The target is sporulation protein YqfC from Caldicellulosiruptor: MKKSKTLKEVIQASQVPREIITNEPRITLIGEDEVVVENHKGLILYEEGLVKINTVRHPLYIKGSGLLIKKMDEEVMVISGRIRSIEYISLNEEKEK

The starting design is a 63-residue minibinder: SFPEEMGGRRLEGGPAANRALARLLRERNERLEREDLSPEEAARLAREHWRRVAEAFERANAQ

This is the structural model for those sequences.
């Protein structure tokens, strides 16, 4: 069947979880109100409606309302709140703002 | 909504600020897990936590 294949296709393509091989961030959205980010490279910006997180690729933008960082260590960051969007935005696009 | 103790400001990360946030969150979370806080005590802890976060970011970013 044609299902949404983005995340599941990545998992099915590897005997080893992809993020172990590439050090990619792993992003888990739980319901509409919690995001877990693994393999992050630190917080870039925390403001009303936005948590911006560094990764080995592009900065990760978590947008919403009531965003609170609940937990953070060197590997894991947990953000709660009403999650509206999760986006990768390149530095070139950011500079044009 | 965004915590009042942060005063509508934006918090810019960096090595020192990120370490401070991680430490402050760990300390708060450990206390919440270890202690049976009253609602008033929990509210006070939350206000103190976010105040300390804001101060740590100000110190880290003022340098």
């Amino acid at each position: 069947m044609k299902k949404s294949k983005t995340l599941k296709e990545v998992i099915q393509a590897s005997q080893v979880p992809r993020e172990i091989i590439t050090n990619e961030p792993r992003i888990t959205l739980i319901g509409e109100d919690e995001v877990v980010v693994e393999n992050h490279k630190g917080l870039i910006l925390y403001e009303e409606g936005l948590v911006k997180i560094n990764t080995v690729r592009h900065p990760l933008y978590i947008k919403g309302s009531g965003l609170l960082i609940k937990k953070m260590d060197e590997e894991v960051m947990v953000i709660s709140g009403r999650i509206r969007s999760i986006e990768y935005i390149s530095l070139n696009e950011e500079k044009e703002k | 909504s965004f915590p009042e103790e942060m005063g509508g400001r934006r918090l810019e990360g960096g090595p020192a600020a990120n370490r401070a946030l991680a430490r402050l969150l760990r300390e708060r979370n450990e206390r919440l897990e270890r202690e049976d806080l009253s609602p008033e005590e929990a509210a006070r802890l939350a206000r103190e936590h976010w105040r300390r976060v804001a101060e740590a970011f100000e110190r880290a970013n003022a340098q």

The site is built around two strands of the target, Ile44 to Glu47 and Leu68 to Met72, plus the loop residues beside them. The binder's N-terminal loop runs along the first strand, with Leu11 and Gly13 making backbone hydrogen bonds to target Tyr46 and Ile44. Its first helix lies against the second strand, and its second helix reaches target Leu43, Tyr46 and Leu68. All structures and changes in binding here are computed, and none is measured. Each variant is made from the best design so far, which I call the template, and compared with it.

Applied to the template, phenylalanine 2 to leucine together with leucine 25 to arginine is predicted to disfavor binding strongly. In the starting design, binder Phe2 rests against target Tyr46, Glu47 and Glu48, while Leu25 on the first helix covers target Ile69, Lys70 and Lys71. The variant has no reliable bound structure, so there are no new contacts to read. Leucine offers less surface than an aromatic ring, and arginine brings positive charge toward two lysines, but this pair cannot separate the two effects.

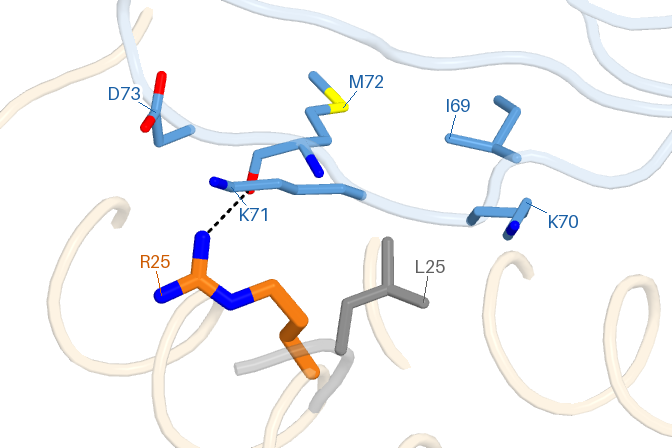
Leucine 25 to arginine beside target Ile69 to Asp73, with the old side chain in gray, the new one in orange and the target's residues in blue. Throughout, dashed lines are the polar contacts of just the one model drawn; the text counts only contacts that most of the models share.

With arginine 10 to asparagine and glutamate 12 to glutamine, the template is expected to remain the better binder by a wide margin. Binder Arg10 lies against target Leu45 and Glu47 and forms a salt bridge with the glutamate, whereas Glu12 only grazes target Ile44 and Leu45. Again the complex cannot be modelled with confidence. Short, neutral asparagine cannot replace a salt bridge, which makes it the likelier cause, though both positions change at once.

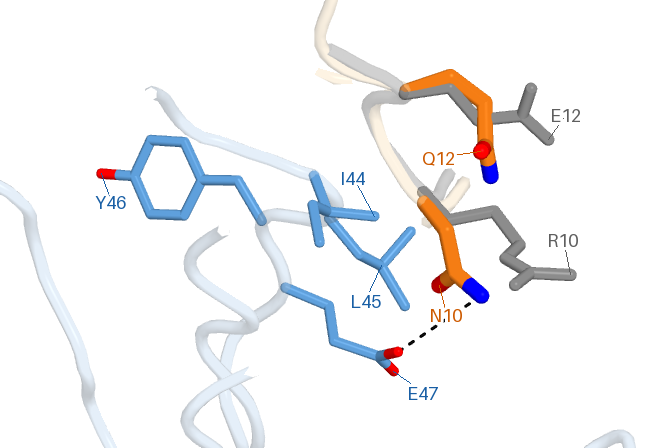
Arginine 10 to asparagine and glutamate 12 to glutamine, with target Ile44, Leu45, Tyr46 and Glu47.

What glutamate 12 to glutamine and alanine 22 to isoleucine produce together is tighter predicted binding. Binder Gln12 brushes the target just as the glutamate does. On the first helix, Ala22 reaches only target Met72, while Ile22 extends to Asp73 and Glu74 as well, although binder Leu25 slips off target Ile69. The larger side chain plausibly fills spare room, but neither mutation is tested alone. Seeing Gln12 tolerated here does add to the suspicion that losing Arg10 hurts the previous variant. Both mutations join the template.

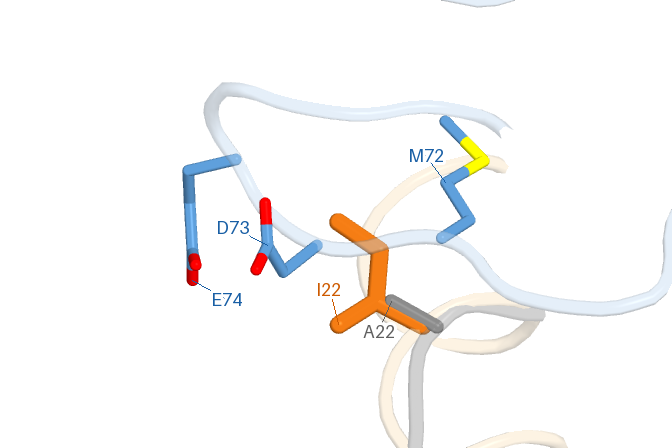
Alanine 22 to isoleucine, with target Met72, Asp73 and Glu74.

Take arginine 10 to aspartate, and predicted affinity for the target worsens sharply. No trustworthy binding arrangement emerges. This single mutation removes the binder's salt bridge to target Glu47 and puts a negative charge in its place. Repulsion between the two carboxylates, along with the loss of arginine's long packing surface, is a reasonable explanation.

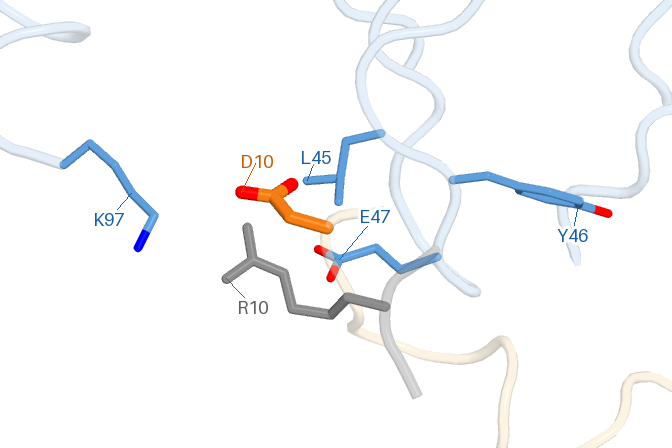
Arginine 10 to aspartate, laid onto the template's pose, near target Leu45, Tyr46 and Glu47.

On this template, alanine 46 to glutamine favors binding in the prediction. This is position 46 of the binder, on its second helix, and neither side chain keeps any steady contact with the target. The one difference at the interface is that binder Leu25 regains target Ile69. A small shift in how the helices sit could be responsible, but the contacts do not establish a cause. Gln46 is carried forward.

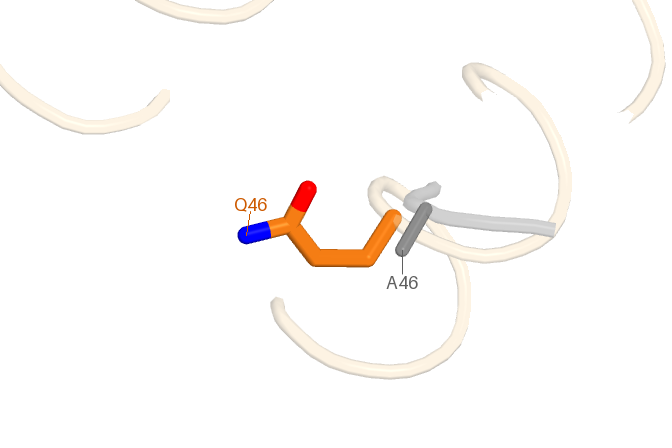
Alanine 46 to glutamine on the binder, with no target residue close enough to be drawn.

If isoleucine 22 to leucine goes in, the template is predicted to be much the better binder. Binder Ile22 fits against target Met72, Asp73 and Glu74, yet its isomer leaves the complex without a dependable structure. The two are similarly hydrophobic, so shape is the likely issue. Isoleucine branches next to the backbone, while leucine carries its bulk farther out, where it may crowd the target. That would also fit the small alanine being accommodated at the start.

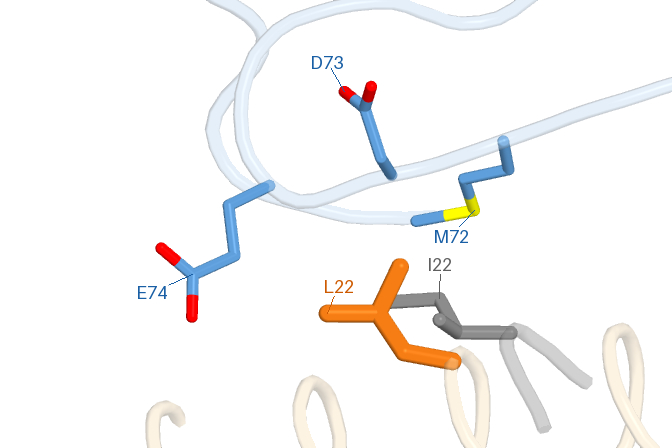
Isoleucine 22 to leucine, with target Met72, Asp73 and Glu74.

The computed result of leucine 21 to serine is far weaker binding. Binder Leu21 sits on the first helix and leans on target Met72, one flexible hydrophobic side chain against another. With serine, the binder has no well-defined placement. A small hydroxyl side chain probably leaves the methionine poorly covered, and serine also supports a helix less well than leucine does.

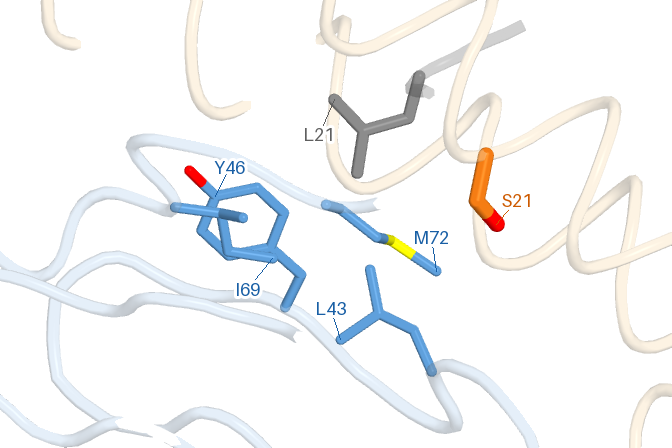
Leucine 21 to serine, with target Leu43, Tyr46, Ile69 and Met72.

With asparagine 18 to glutamate, predicted affinity is roughly maintained. Binder Asn18, also on the first helix, hydrogen bonds to the backbone of target Leu43 and touches Leu43 and Met72. Glu18 is modelled with the same interactions plus a contact with target Gly42. The position seems able to take either polar side chain, and the extra reach brings no clear benefit. The template keeps Asn18.

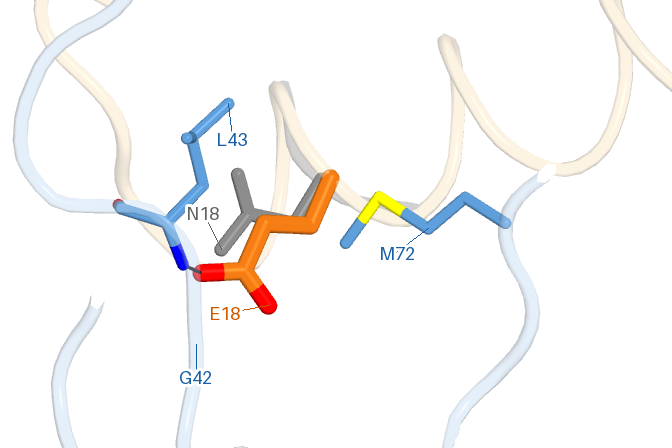
Asparagine 18 to glutamate, with target Gly42, Leu43 and Met72.

Made together, phenylalanine 2 to histidine and leucine 11 to tyrosine are predicted to disfavor binding heavily. In the current template, binder Phe2 lies against target Glu48, Gly66, Leu67 and Leu68. Binder Leu11 both pairs its backbone with target Tyr46 and packs against that residue. The variant yields no credible complex. Histidine is more polar than phenylalanine, and a bulky tyrosine could upset the backbone pairing, so either or both may be at fault.

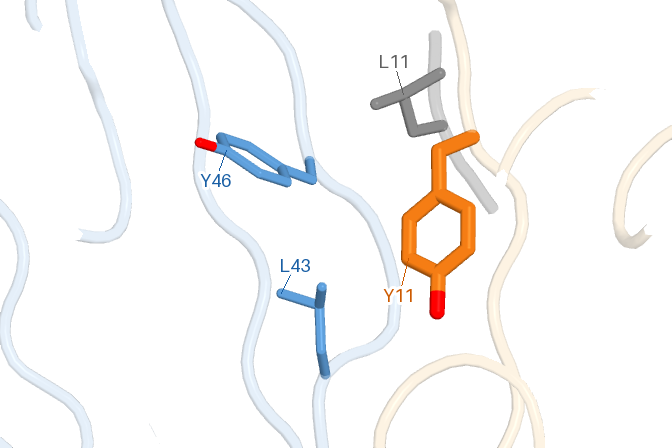
Leucine 11 to tyrosine, laid onto the template's pose, with target Leu43 and Tyr46.

Should leucine 25 to tryptophan go ahead, the template is expected to stay the better binder. Binder Leu25 now spans target Ile69 through Met72. Trp25 covers the same residues and adds a hydrogen bond to the backbone of target Lys70, but binder Asn29 loses its own bond to that backbone. The large ring appears to trade one hydrogen bond for another while fitting less comfortably than leucine.

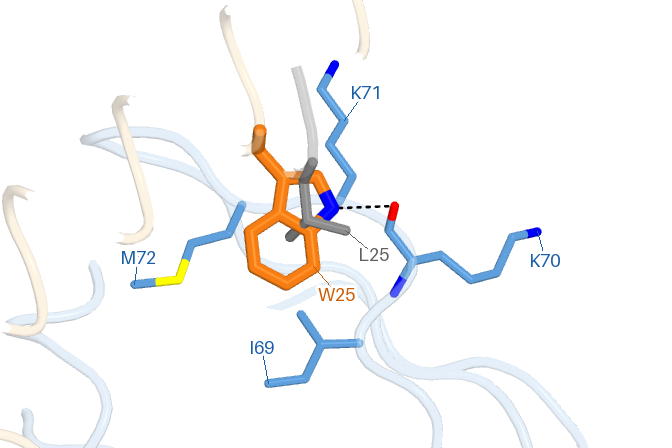
Leucine 25 to tryptophan, with target Ile69, Lys70, Lys71 and Met72.

What tryptophan 50 to glutamate gives is tighter predicted binding. Binder Trp50, on the second helix, packs against target Leu68, which Glu50 hardly reaches. Binder Phe2 also loses its contact with target Glu48. Since the visible changes are all losses, they do not explain the gain. Removing the large ring may let the rest of the binder settle better, but that is a guess. Glu50 becomes part of the template.

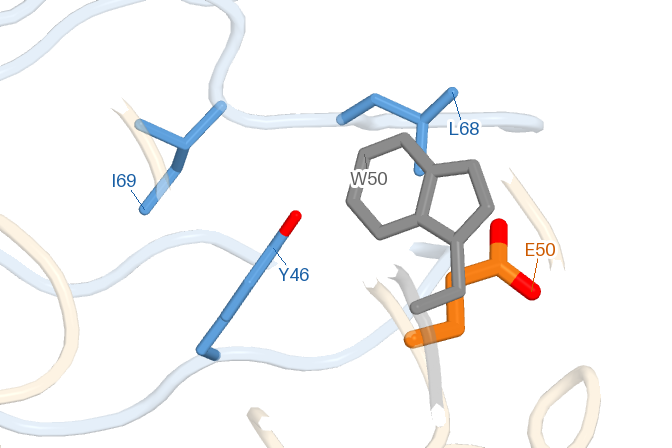
Tryptophan 50 to glutamate, with target Tyr46, Leu68 and Ile69.

Change arginine 9 to valine, and computed affinity worsens. In this template, Arg9 in the binder's loop lies against target Tyr46 and hydrogen bonds to the backbone of target Leu67. Val9 only skims target Tyr46 and Glu47. Valine is short and has no side-chain hydrogen bond donor, so the decline probably reflects losing both the packing and the link to Leu67.

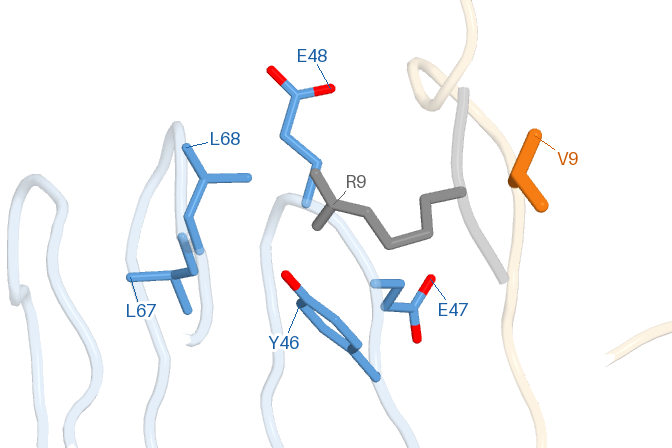
Arginine 9 to valine, with target Tyr46, Glu47, Glu48, Leu67 and Leu68.

Applied as a pair, methionine 6 to glutamine and arginine 10 to isoleucine disfavor predicted binding. Binder position 6 has no lasting target contact with either side chain. Ile10 packs against target Leu45 and Glu47 but cannot form the salt bridge. That loss is the likely cause, although Gln6 could contribute. The decline is milder than in the variants carrying asparagine or aspartate at position 10, perhaps because isoleucine retains some packing.

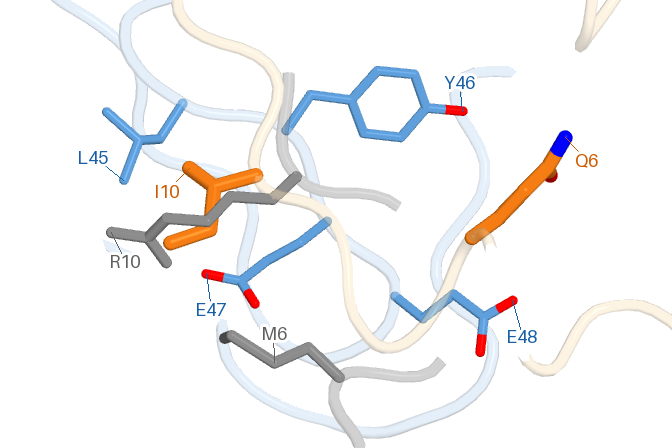
Arginine 10 to isoleucine and methionine 6 to glutamine, with target Leu45, Tyr46, Glu47 and Glu48.

If leucine 25 to arginine is made on its own, the template is predicted to bind far better than the variant. The close fit of binder Leu25 against target Ile69 through Met72 gives way to a complex too uncertain to interpret. A charged group probably suits this hydrophobic spot poorly, especially with target Lys70 and Lys71 nearby. Arg25 could therefore account for the opening variant's result, though that says nothing certain about Leu2.

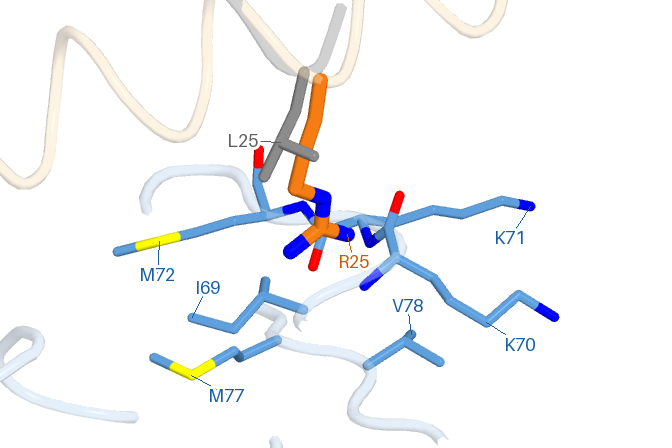
Leucine 25 to arginine, laid onto the template's pose, with target Ile69 to Met72, Met77 and Val78.

What leucine 25 to serine produces is much weaker predicted binding. Binder Ser25 hydrogen bonds to the backbone of target Met72 but gives up leucine's packing along the strand. Binder Leu21 picks up target Ile69, and binder Asn29 loses its bond to the target's Lys70 backbone. Taken with tryptophan and arginine, this suggests that position 25 needs a medium-sized hydrophobic side chain, for which a new hydrogen bond is no substitute.

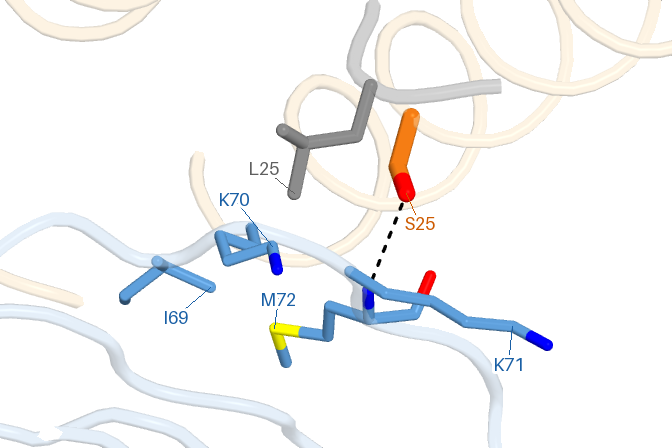
Leucine 25 to serine, with target Ile69, Lys70, Lys71 and Met72.

With glycine 8 to proline, predicted affinity stays about the same. Gly8 in the binder's loop only just touches target Glu48, and Pro8 makes no consistent contact. Binder Ile22 also loses its contact with target Glu74. The loop apparently tolerates a stiffer residue here, and these peripheral contacts seem to matter little. The template keeps Gly8.

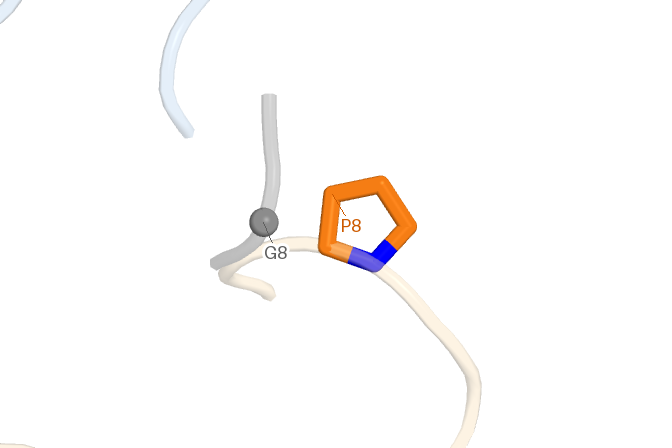
Glycine 8 to proline, with no target residue close enough to be drawn.

The best design overall carries glutamate 12 to glutamine, alanine 22 to isoleucine, alanine 46 to glutamine and tryptophan 50 to glutamate. It is predicted to bind far better than the starting design, with a confidently modelled interface.

Its sequence is: SFPEEMGGRRLQGGPAANRALIRLLRERNERLEREDLSPEEAARLQREHERRVAEAFERANAQ

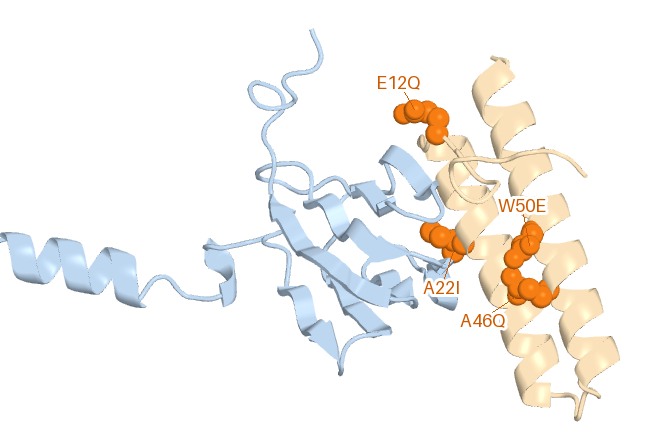
The whole final complex, with the target in pale blue, the binder in pale orange and the side chains that differ from the start as orange spheres.

For this target, the predictions favor a binder loop that pairs with the first strand, through the backbones of Leu11 and Gly13, and carries two arginines. Arg9 reaches target Tyr46 and the Leu67 backbone, and Arg10 forms the salt bridge with target Glu47. On the first helix, they favor Leu21, Ile22 and Leu25 gathered around target Met72, with either asparagine or glutamate at position 18. The best design also keeps Arg28 and Asn29 bonded to the target's Lys70 backbone and Phe57 against target Leu43, though none of these three is varied. On the second helix, Gln46 and Glu50 are preferred for reasons the contacts leave open.

The predictions argue against giving up either loop arginine, and especially against a negative charge facing target Glu47. They also disfavor serine at 21, leucine at 22, and a small polar, charged or oversized side chain at 25. Around target Met72, the shape of a hydrophobic residue appears to count for more than an added hydrogen bond.